Q: A tyrosine sits amid charged residues on a helix of the target, the bacterial C.SnaBI control protein. What suits a nanobody facing this surface?

The target is: MNSLSTAIAQALVKYRHLSHLSQEELADAAGIHRTYVSQIERGLKMPTVAILFKISKALNIRASDLIGEIEGQYAELQD

The starting nanobody is: EVQLVESGGGLVQPGGSLRLSCAASGFTFSNKFMYWVRQAPGKGLEWVATINSSGRLKYYVDSVKGRFTISRDNAKKSLYLQMNSLRAEDTAVYYCARGVIIPLGDDISIIEFPYRGQGTLVTVSS

Structure prediction before any mutation:
């Protein structure tokens, strides 16, 4: 698990927690498999930009909110 | 060292207003979600409000929606809580906090607040 996949995982868990969605509910809303959400949140998969847009829409946030959190987490991990 | 210093608490009558401030130092404030939490006398810690890193997204516990407004100024490393229409049940020590999400399972997470200041007392006296 590299720093970027960790940053993505941390950002996704945070926003999903705030949205009160299960992994299955997020996956259904984003049109992706629940296993894929689980793999992303465990740092095992790196989603495409297209998937980040679908996830952001399902979380009712802007893609820039999600990517901004990823960027901040990534900067902390590079330290 | 992470430091959070709350201010602006005081004694007000029901229906009154207060503005709480929090000065942050020792971390990259602009990269962090920030939280207001409160503790009423003899009670546990209650989450009040959350604001994301940019300040664009704001979340509130149902009991304060429409009355409280969270905001931030990243240039000044400051967090604020505007509290209007205060009620006796709002009496508590208010803390500025950073939260930590703790996953307990795939669908279960909790949030804890290990980084918080010493708090500022708000007393709403009827």
């Amino acid at each position: 698990m590299n720093s970027l996949s960790t940053a993505i995982a941390q950002a996704l868990v945070k926003y999903r927690h705030l949205s009160h969605l299960s992994q299955e509910e997020l996956a259904d809303a984003a049109g992706i498999h629940r296993t894929y959400v689980s793999q992303i949140e465990r740092g095992l998969k790196m989603p495409t930009v297209a998937i980040l847009f679908k996830i952001s829409k399902a979380l009712n946030i802007r893609a820039s909110d999600l990517i901004g959190e990823i960027e901040g987490q990534y900067a902390e991990l590079q330290d | 060292e992470v430091q959070l210093v709350e201010s602006g608490g005081g004694l007000v009558q029901p229906g009154g207003s207060l503005r709480l401030s929090c000065a942050a130092s020792g971390f990259t404030f602009s990269n962090k979600f920030m939280y207001w939490v409160r503790q009423a006398p003899g009670k546990g810690l209650e989450w009040v409000a959350t604001i994301n890193s940019s300040g664009r997204l704001k979340y509130y516990v149902d009991s304060v929606k429409g009355r409280f407004t969270i905001s931030r100024d990243n240039a000044k490393k400051s967090l604020y809580l505007q509290m209007n229409s205060l009620r006796a049940e709002d009496t508590a020590v208010y803390y500025c906090a950073r939260g930590v999400i703790i996953p307990l399972g795939d669908d279960i997470s909790i949030i804890e607040f290990p980084y918080r200041g010493q708090g500022t007392l708000v007393t709403v006296s009827s």

A: Every structure and outcome here is computed, not measured. Numbering is sequential along each chain, with no antibody scheme. That tyrosine is target Tyr15, met by the nanobody's CDR1 and CDR2 loops, while CDR3 reaches toward target Lys14, Arg16 and His17.

Q: Each round mutates the best design so far. What do F33K and L57F do?

A: The variant ranks far lower and has no reliable pose. Binder Phe33 originally rests against target Lys14, Tyr15, Leu18 and Glu69, and binder Leu57 against target Ile61 and Asp65. Lysine may suit the partly greasy patch poorly, though either mutation could be responsible.

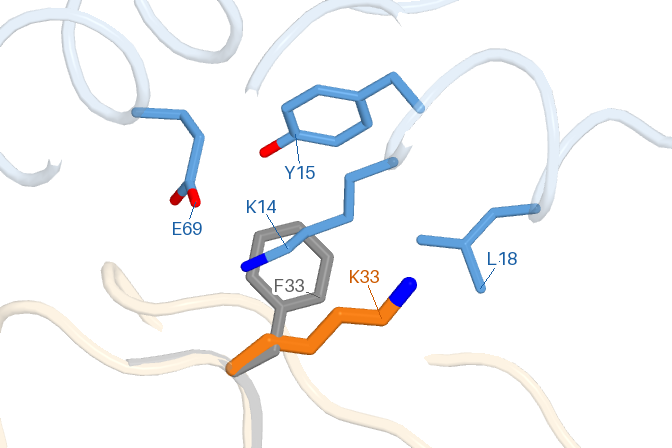
F33K is overlaid on the earlier pose beside target Lys14, Tyr15, Leu18 and Glu69, with the old side chain gray, the new orange and target residues blue. Each close-up shows one of several predicted models, with close polar atoms joined by dashes; the text follows the consensus of the predictions, so the two can differ.

Q: What about F33M with S53N?

A: Predicted affinity increases, and both are kept. Met33 stays against target Lys14, Tyr15 and Leu18, while Asn53 only grazes target Gly68 and Glu69. Binder Thr50 now reaches target Leu18, and binder Arg98 pairs with target Glu76. Flexible methionine may let the surfaces settle together.

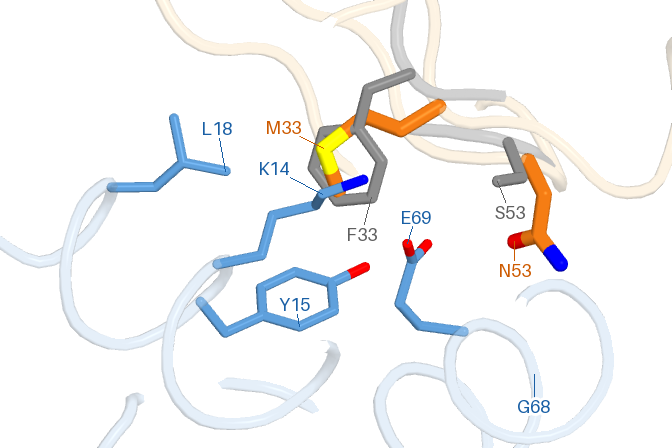
F33M and S53N appear with target Lys14, Tyr15, Leu18, Gly68 and Glu69.

Q: And G99E with S109H?

A: This ranks higher, becoming the best design so far. Where glycine hardly reaches target Lys14, Glu99 lies against it and forms a salt bridge. His109 makes firmer contact with target Val13 than serine does. Either gain could contribute.

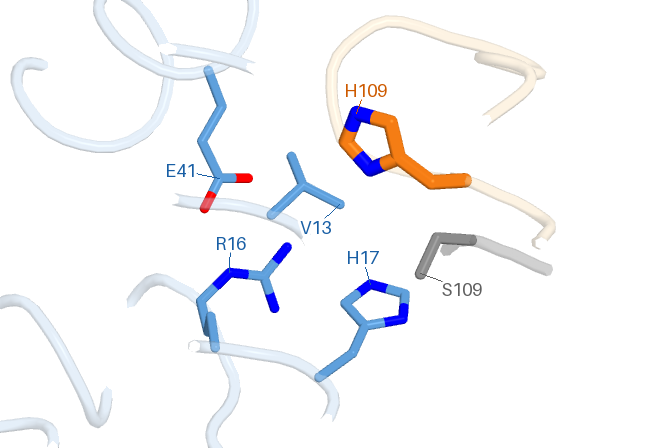
S109H is shown with target Val13, Arg16, His17 and Glu41.

Q: How do K32Y and I101T fare?

A: They are expected to hurt badly. Tyr32 replaces a salt bridge to target Glu76 with a hydrogen bond and packing. Smaller, more polar Thr101 loses isoleucine's contacts with target Gln10, Val13 and Lys14.

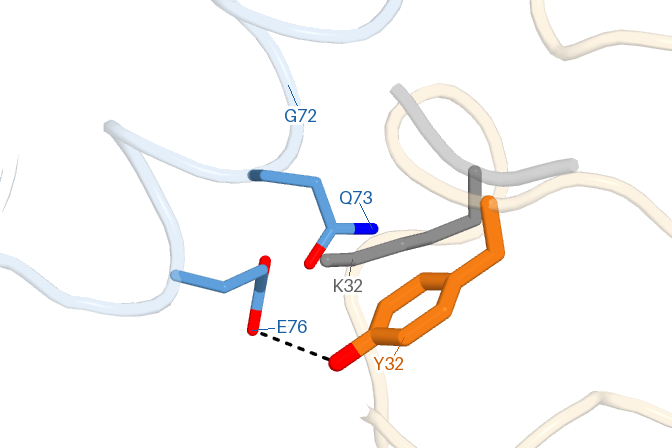
K32Y sits near target Gly72, Gln73 and Glu76.

Q: What of V100K and I101V?

A: The ranking is about level, so neither is kept. Binder position 100 has no stable contact either way. Val101 retains only target Lys14, suggesting that a smaller hydrophobic side chain can suffice.

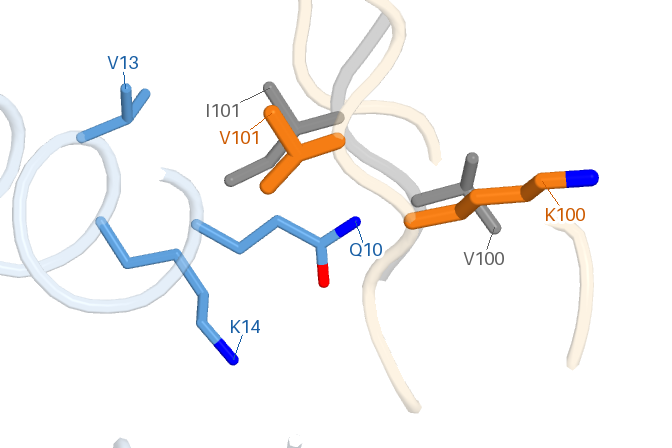
I101V and V100K are drawn with target Gln10, Val13 and Lys14.

Q: What happens with R56E and D107R?

A: Predicted affinity decreases sharply. Binder Arg56 pairs with target Asp65 beside the like-charged target Arg62; glutamate reverses that attraction and repulsion. Arg107 reaches target Ser22 and Glu25, but forfeits aspartate's hydrogen bonds to target Gln23 and Ser38 and its salt bridge to target Arg34.

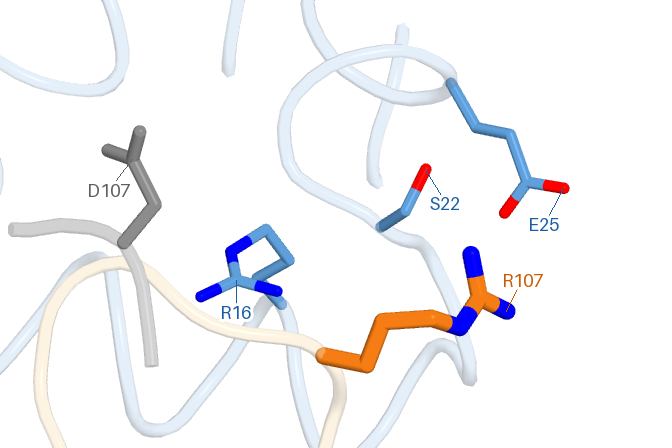
D107R appears with target Arg16, Ser22 and Glu25, the old binder overlaid on the new pose.

Q: And L57K with D107N?

A: The design ranks much worse, and its pose shifts. Lys57 keeps target Ile61 and hydrogen-bonds to the target backbone at Asn60, but loses leucine's contacts with target Tyr15 and Asp65. Asn107 finds no lasting partner. Losing either nonpolar packing or charge could matter.

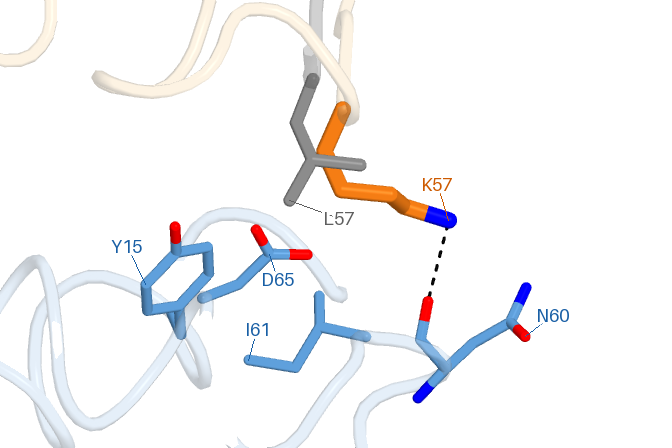
L57K is shown among target Tyr15, Asn60, Ile61 and Asp65.

Q: Where do M33F and N53T land?

A: They rank far lower. Phe33 touches target Lys14 and Glu69 besides methionine's current partners, Tyr15 and Leu18, so broader contact is no guarantee. Thr53 lacks the hydrogen bond that Asn53 now makes to the target backbone at Gly68, which may explain part of the drop.

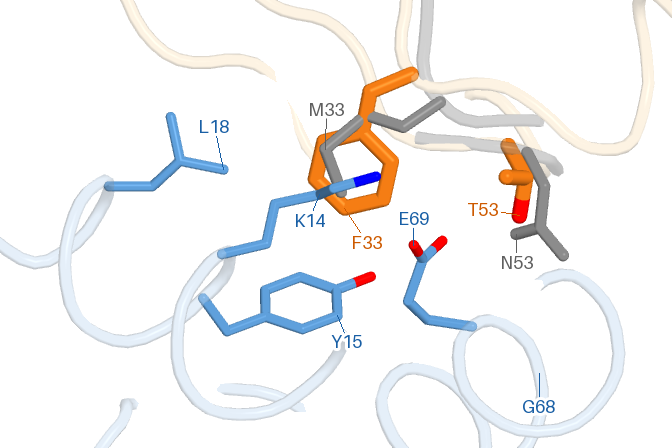
M33F and N53T face target Lys14, Tyr15, Leu18, Gly68 and Glu69.

Q: What comes of S54G and E99R?

A: Predicted affinity decreases steeply, and no dependable pose emerges. Binder Ser54 only skims target Asp65, whereas binder Glu99 pairs with target Lys14. Arginine would plausibly turn that attraction into repulsion, though glycine might also loosen CDR2.

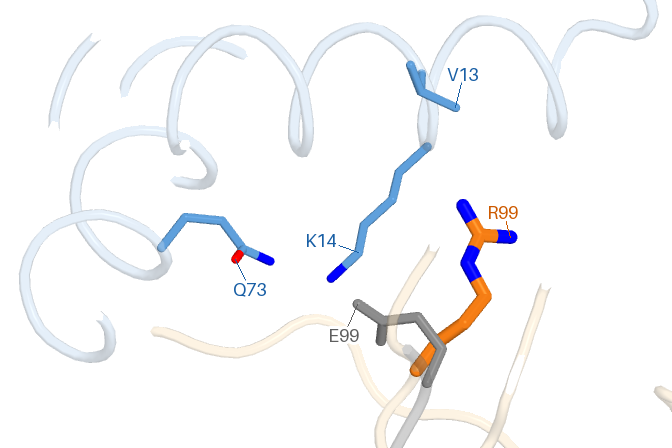
E99R is drawn with target Val13, Lys14 and Gln73.

Q: How about Y35R and H109T?

A: That pair ranks lower. Binder position 35 remains marginal, brushing target Leu18 instead of Lys14. Thr109 scarcely reaches target Val13, perhaps being too short to replace histidine's ring.

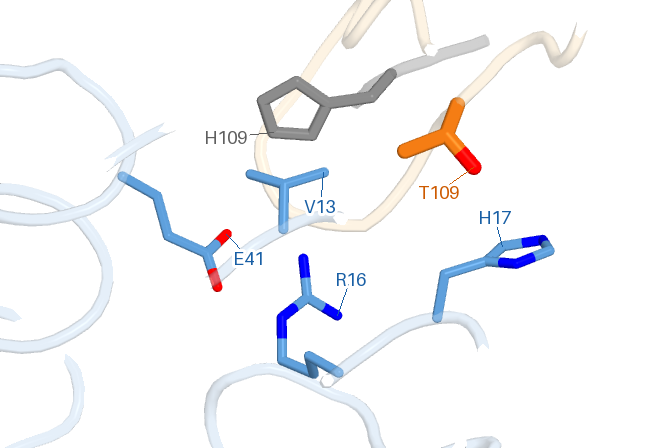
H109T appears beside target Val13, Arg16, His17 and Glu41.

Q: And Y35K with R98K?

A: These are expected to hurt greatly. Lys35 loses a faint touch on target Lys14, while Lys98 preserves the salt bridge to target Glu76. Binder Asp106 loses its bridge to target Arg42, but that also happens in the level V100K and I101V round. The contacts leave this drop unexplained.

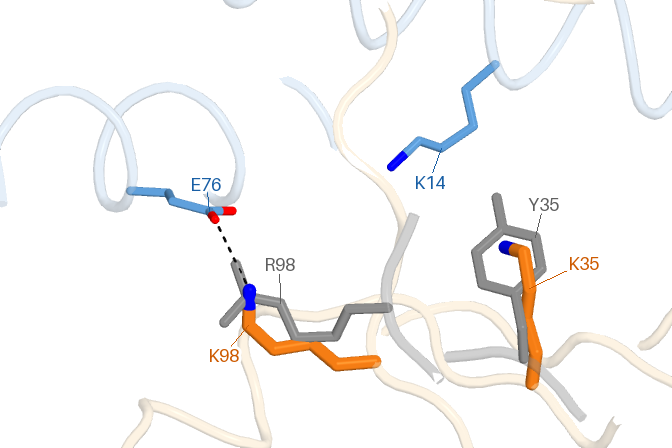
R98K and Y35K are shown with target Lys14 and Glu76.

Q: What do N31H and R56D give?

A: A design that ranks worse. His31 rests on target Gly72, as asparagine does. Asp56 pairs with target Arg62 but brings negative charge near target Asp65, suggesting that arginine's opposite arrangement fits better.

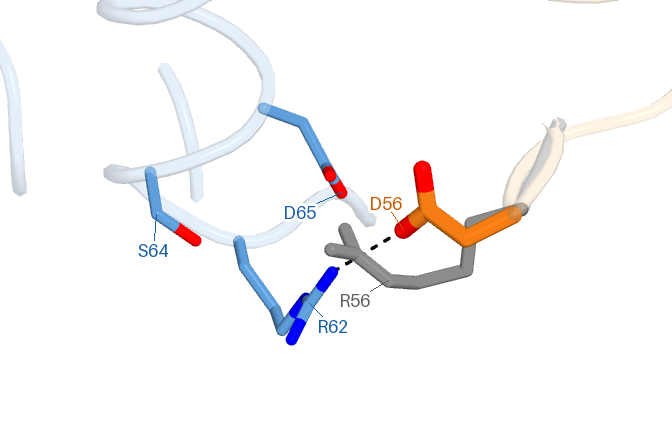
R56D lies near target Arg62, Ser64 and Asp65.

Q: What about Y59D and H109Y?

A: Predicted affinity decreases substantially. Asp59 trades tyrosine's contact with target Leu18 for a hydrogen bond to target His20. Tyr109 keeps target Val13, leans on His17 and hydrogen-bonds to Arg16, but binder Asn53, Leu57 and Glu99 each lose contact elsewhere. The gains apparently cannot offset the losses.

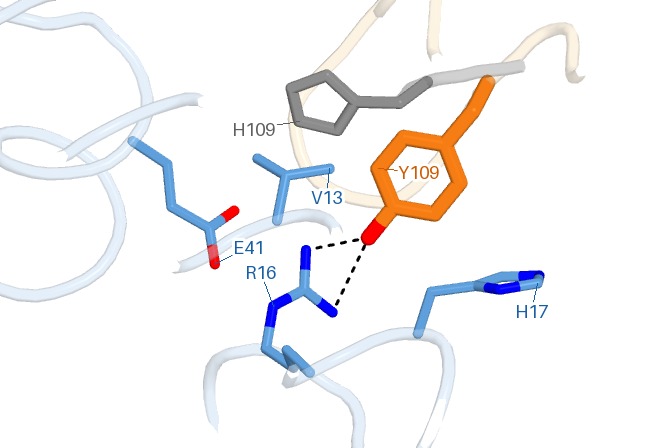
H109Y is drawn beside target Val13, Arg16, His17 and Glu41.

Q: And N31Y with D106E?

A: Predicted affinity is essentially unchanged, and neither is carried forward. Tyr31 touches target Ala75 as well as Gly72, and Glu106 preserves aspartate's salt bridge to target Arg42. Both changes seem tolerated, although binder Asn53 loses its hydrogen bond.

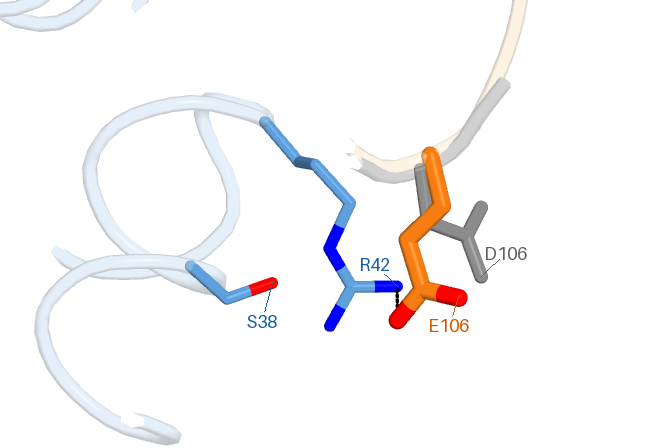
D106E appears with target Ser38 and Arg42.

Q: How do D107S and I108D compare?

A: They are expected to help, and both join the best design so far. Ser107 gives up aspartate's links to target Arg34 and Ser38, holding target Gln23 through a backbone hydrogen bond. Asp108 forms a salt bridge with target Arg16, where isoleucine has no regular partner. The negative charge may be better placed one position along.

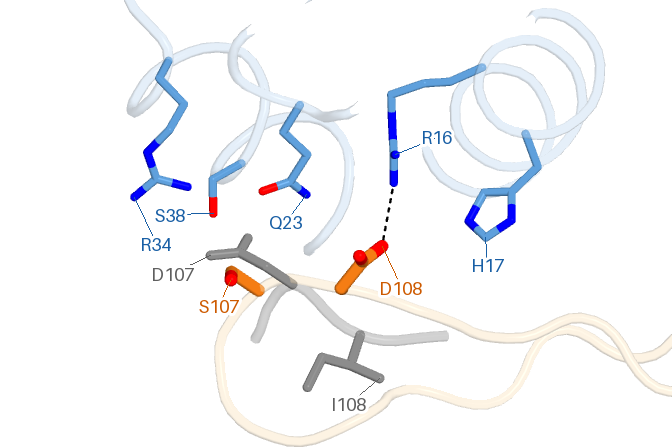
D107S and I108D are shown with target Arg16, His17, Gln23, Arg34 and Ser38.

Q: What follows from M33Y and R56D?

A: The variant ranks far worse, without a trustworthy pose. It replaces binder Met33, nestled against target Tyr15, Leu18 and Glu69, and removes the arginine paired with target Asp65. The earlier round containing R56D costs less, so bulky tyrosine may add harm, though the backgrounds differ.

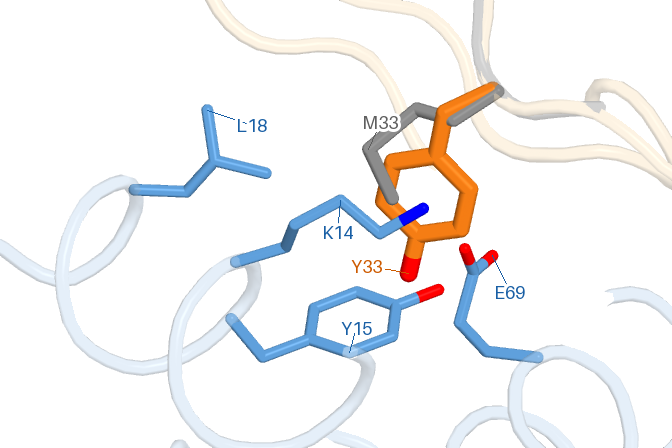
M33Y is overlaid on the earlier pose beside target Lys14, Tyr15, Leu18 and Glu69.

Q: And T28V with Y59R?

A: Those rank much lower. Binder position 28 only grazes target Glu76 either way. Arg59 hydrogen-bonds to the target backbone at Asn60, abandoning target Tyr15 and Leu18, which probably suit an aromatic ring better.

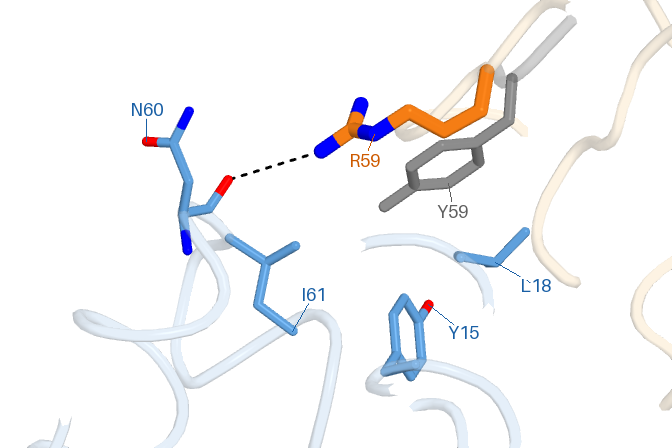
Y59R appears among target Tyr15, Leu18, Asn60 and Ile61.

Q: What about N31H and R98A?

A: Predicted affinity decreases. His31 keeps target Gly72, while Ala98 loses what is by now a slight contact with target Glu76. Binder Ile101 also slips off target Val13 and Lys14, so Arg98 may help position CDR3.

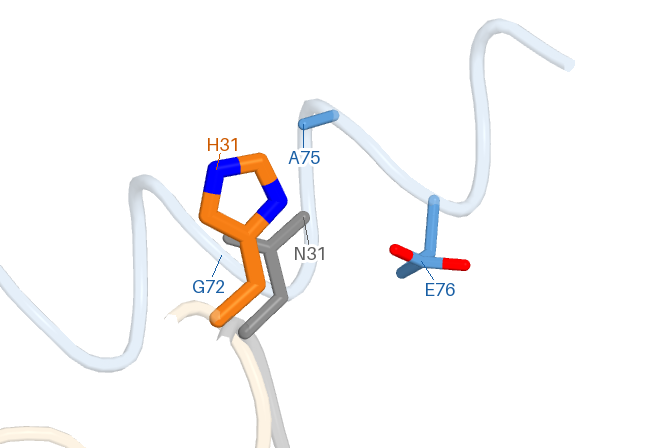
N31H is drawn with target Gly72, Ala75 and Glu76.

Q: Which design is best overall?

A: The one carrying F33M, S53N, G99E, D107S, I108D and S109H. It ranks far higher than the start, with a confidently predicted interface.

Its sequence is: EVQLVESGGGLVQPGGSLRLSCAASGFTFSNKMMYWVRQAPGKGLEWVATINNSGRLKYYVDSVKGRFTISRDNAKKSLYLQMNSLRAEDTAVYYCAREVIIPLGDSDHIIEFPYRGQGTLVTVSS

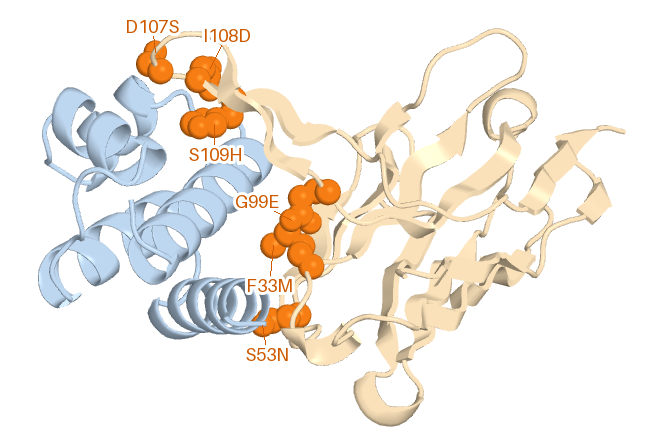
The whole final complex shows the target pale blue and the binder pale orange, with side chains that differ from the start as orange spheres.

Q: What does this target want from a binder?

A: Mutations come in pairs here, so individual preferences are inferences. The predictions favor nonpolar cover around target Tyr15 and Leu18, supplied by the binder's flexible Met33, aliphatic Leu57 and aromatic Tyr59. They also favor matched charges, with binder Glu99, Asp108 and Arg56 facing target Lys14, Arg16 and Asp65, respectively. Binder Asn53 offers a hydrogen bond to the target backbone, His109 covers target Val13, and isoleucine or valine at 101 rests on target Lys14.

Binder positions 31, 100 and 106 appear more forgiving, while Tyr35 and Arg98 seem worth keeping despite little direct contact. The predictions argue against charges at binder positions 33, 57 and 59, aromatic rings at 33, and reversed charges at 56 or 99.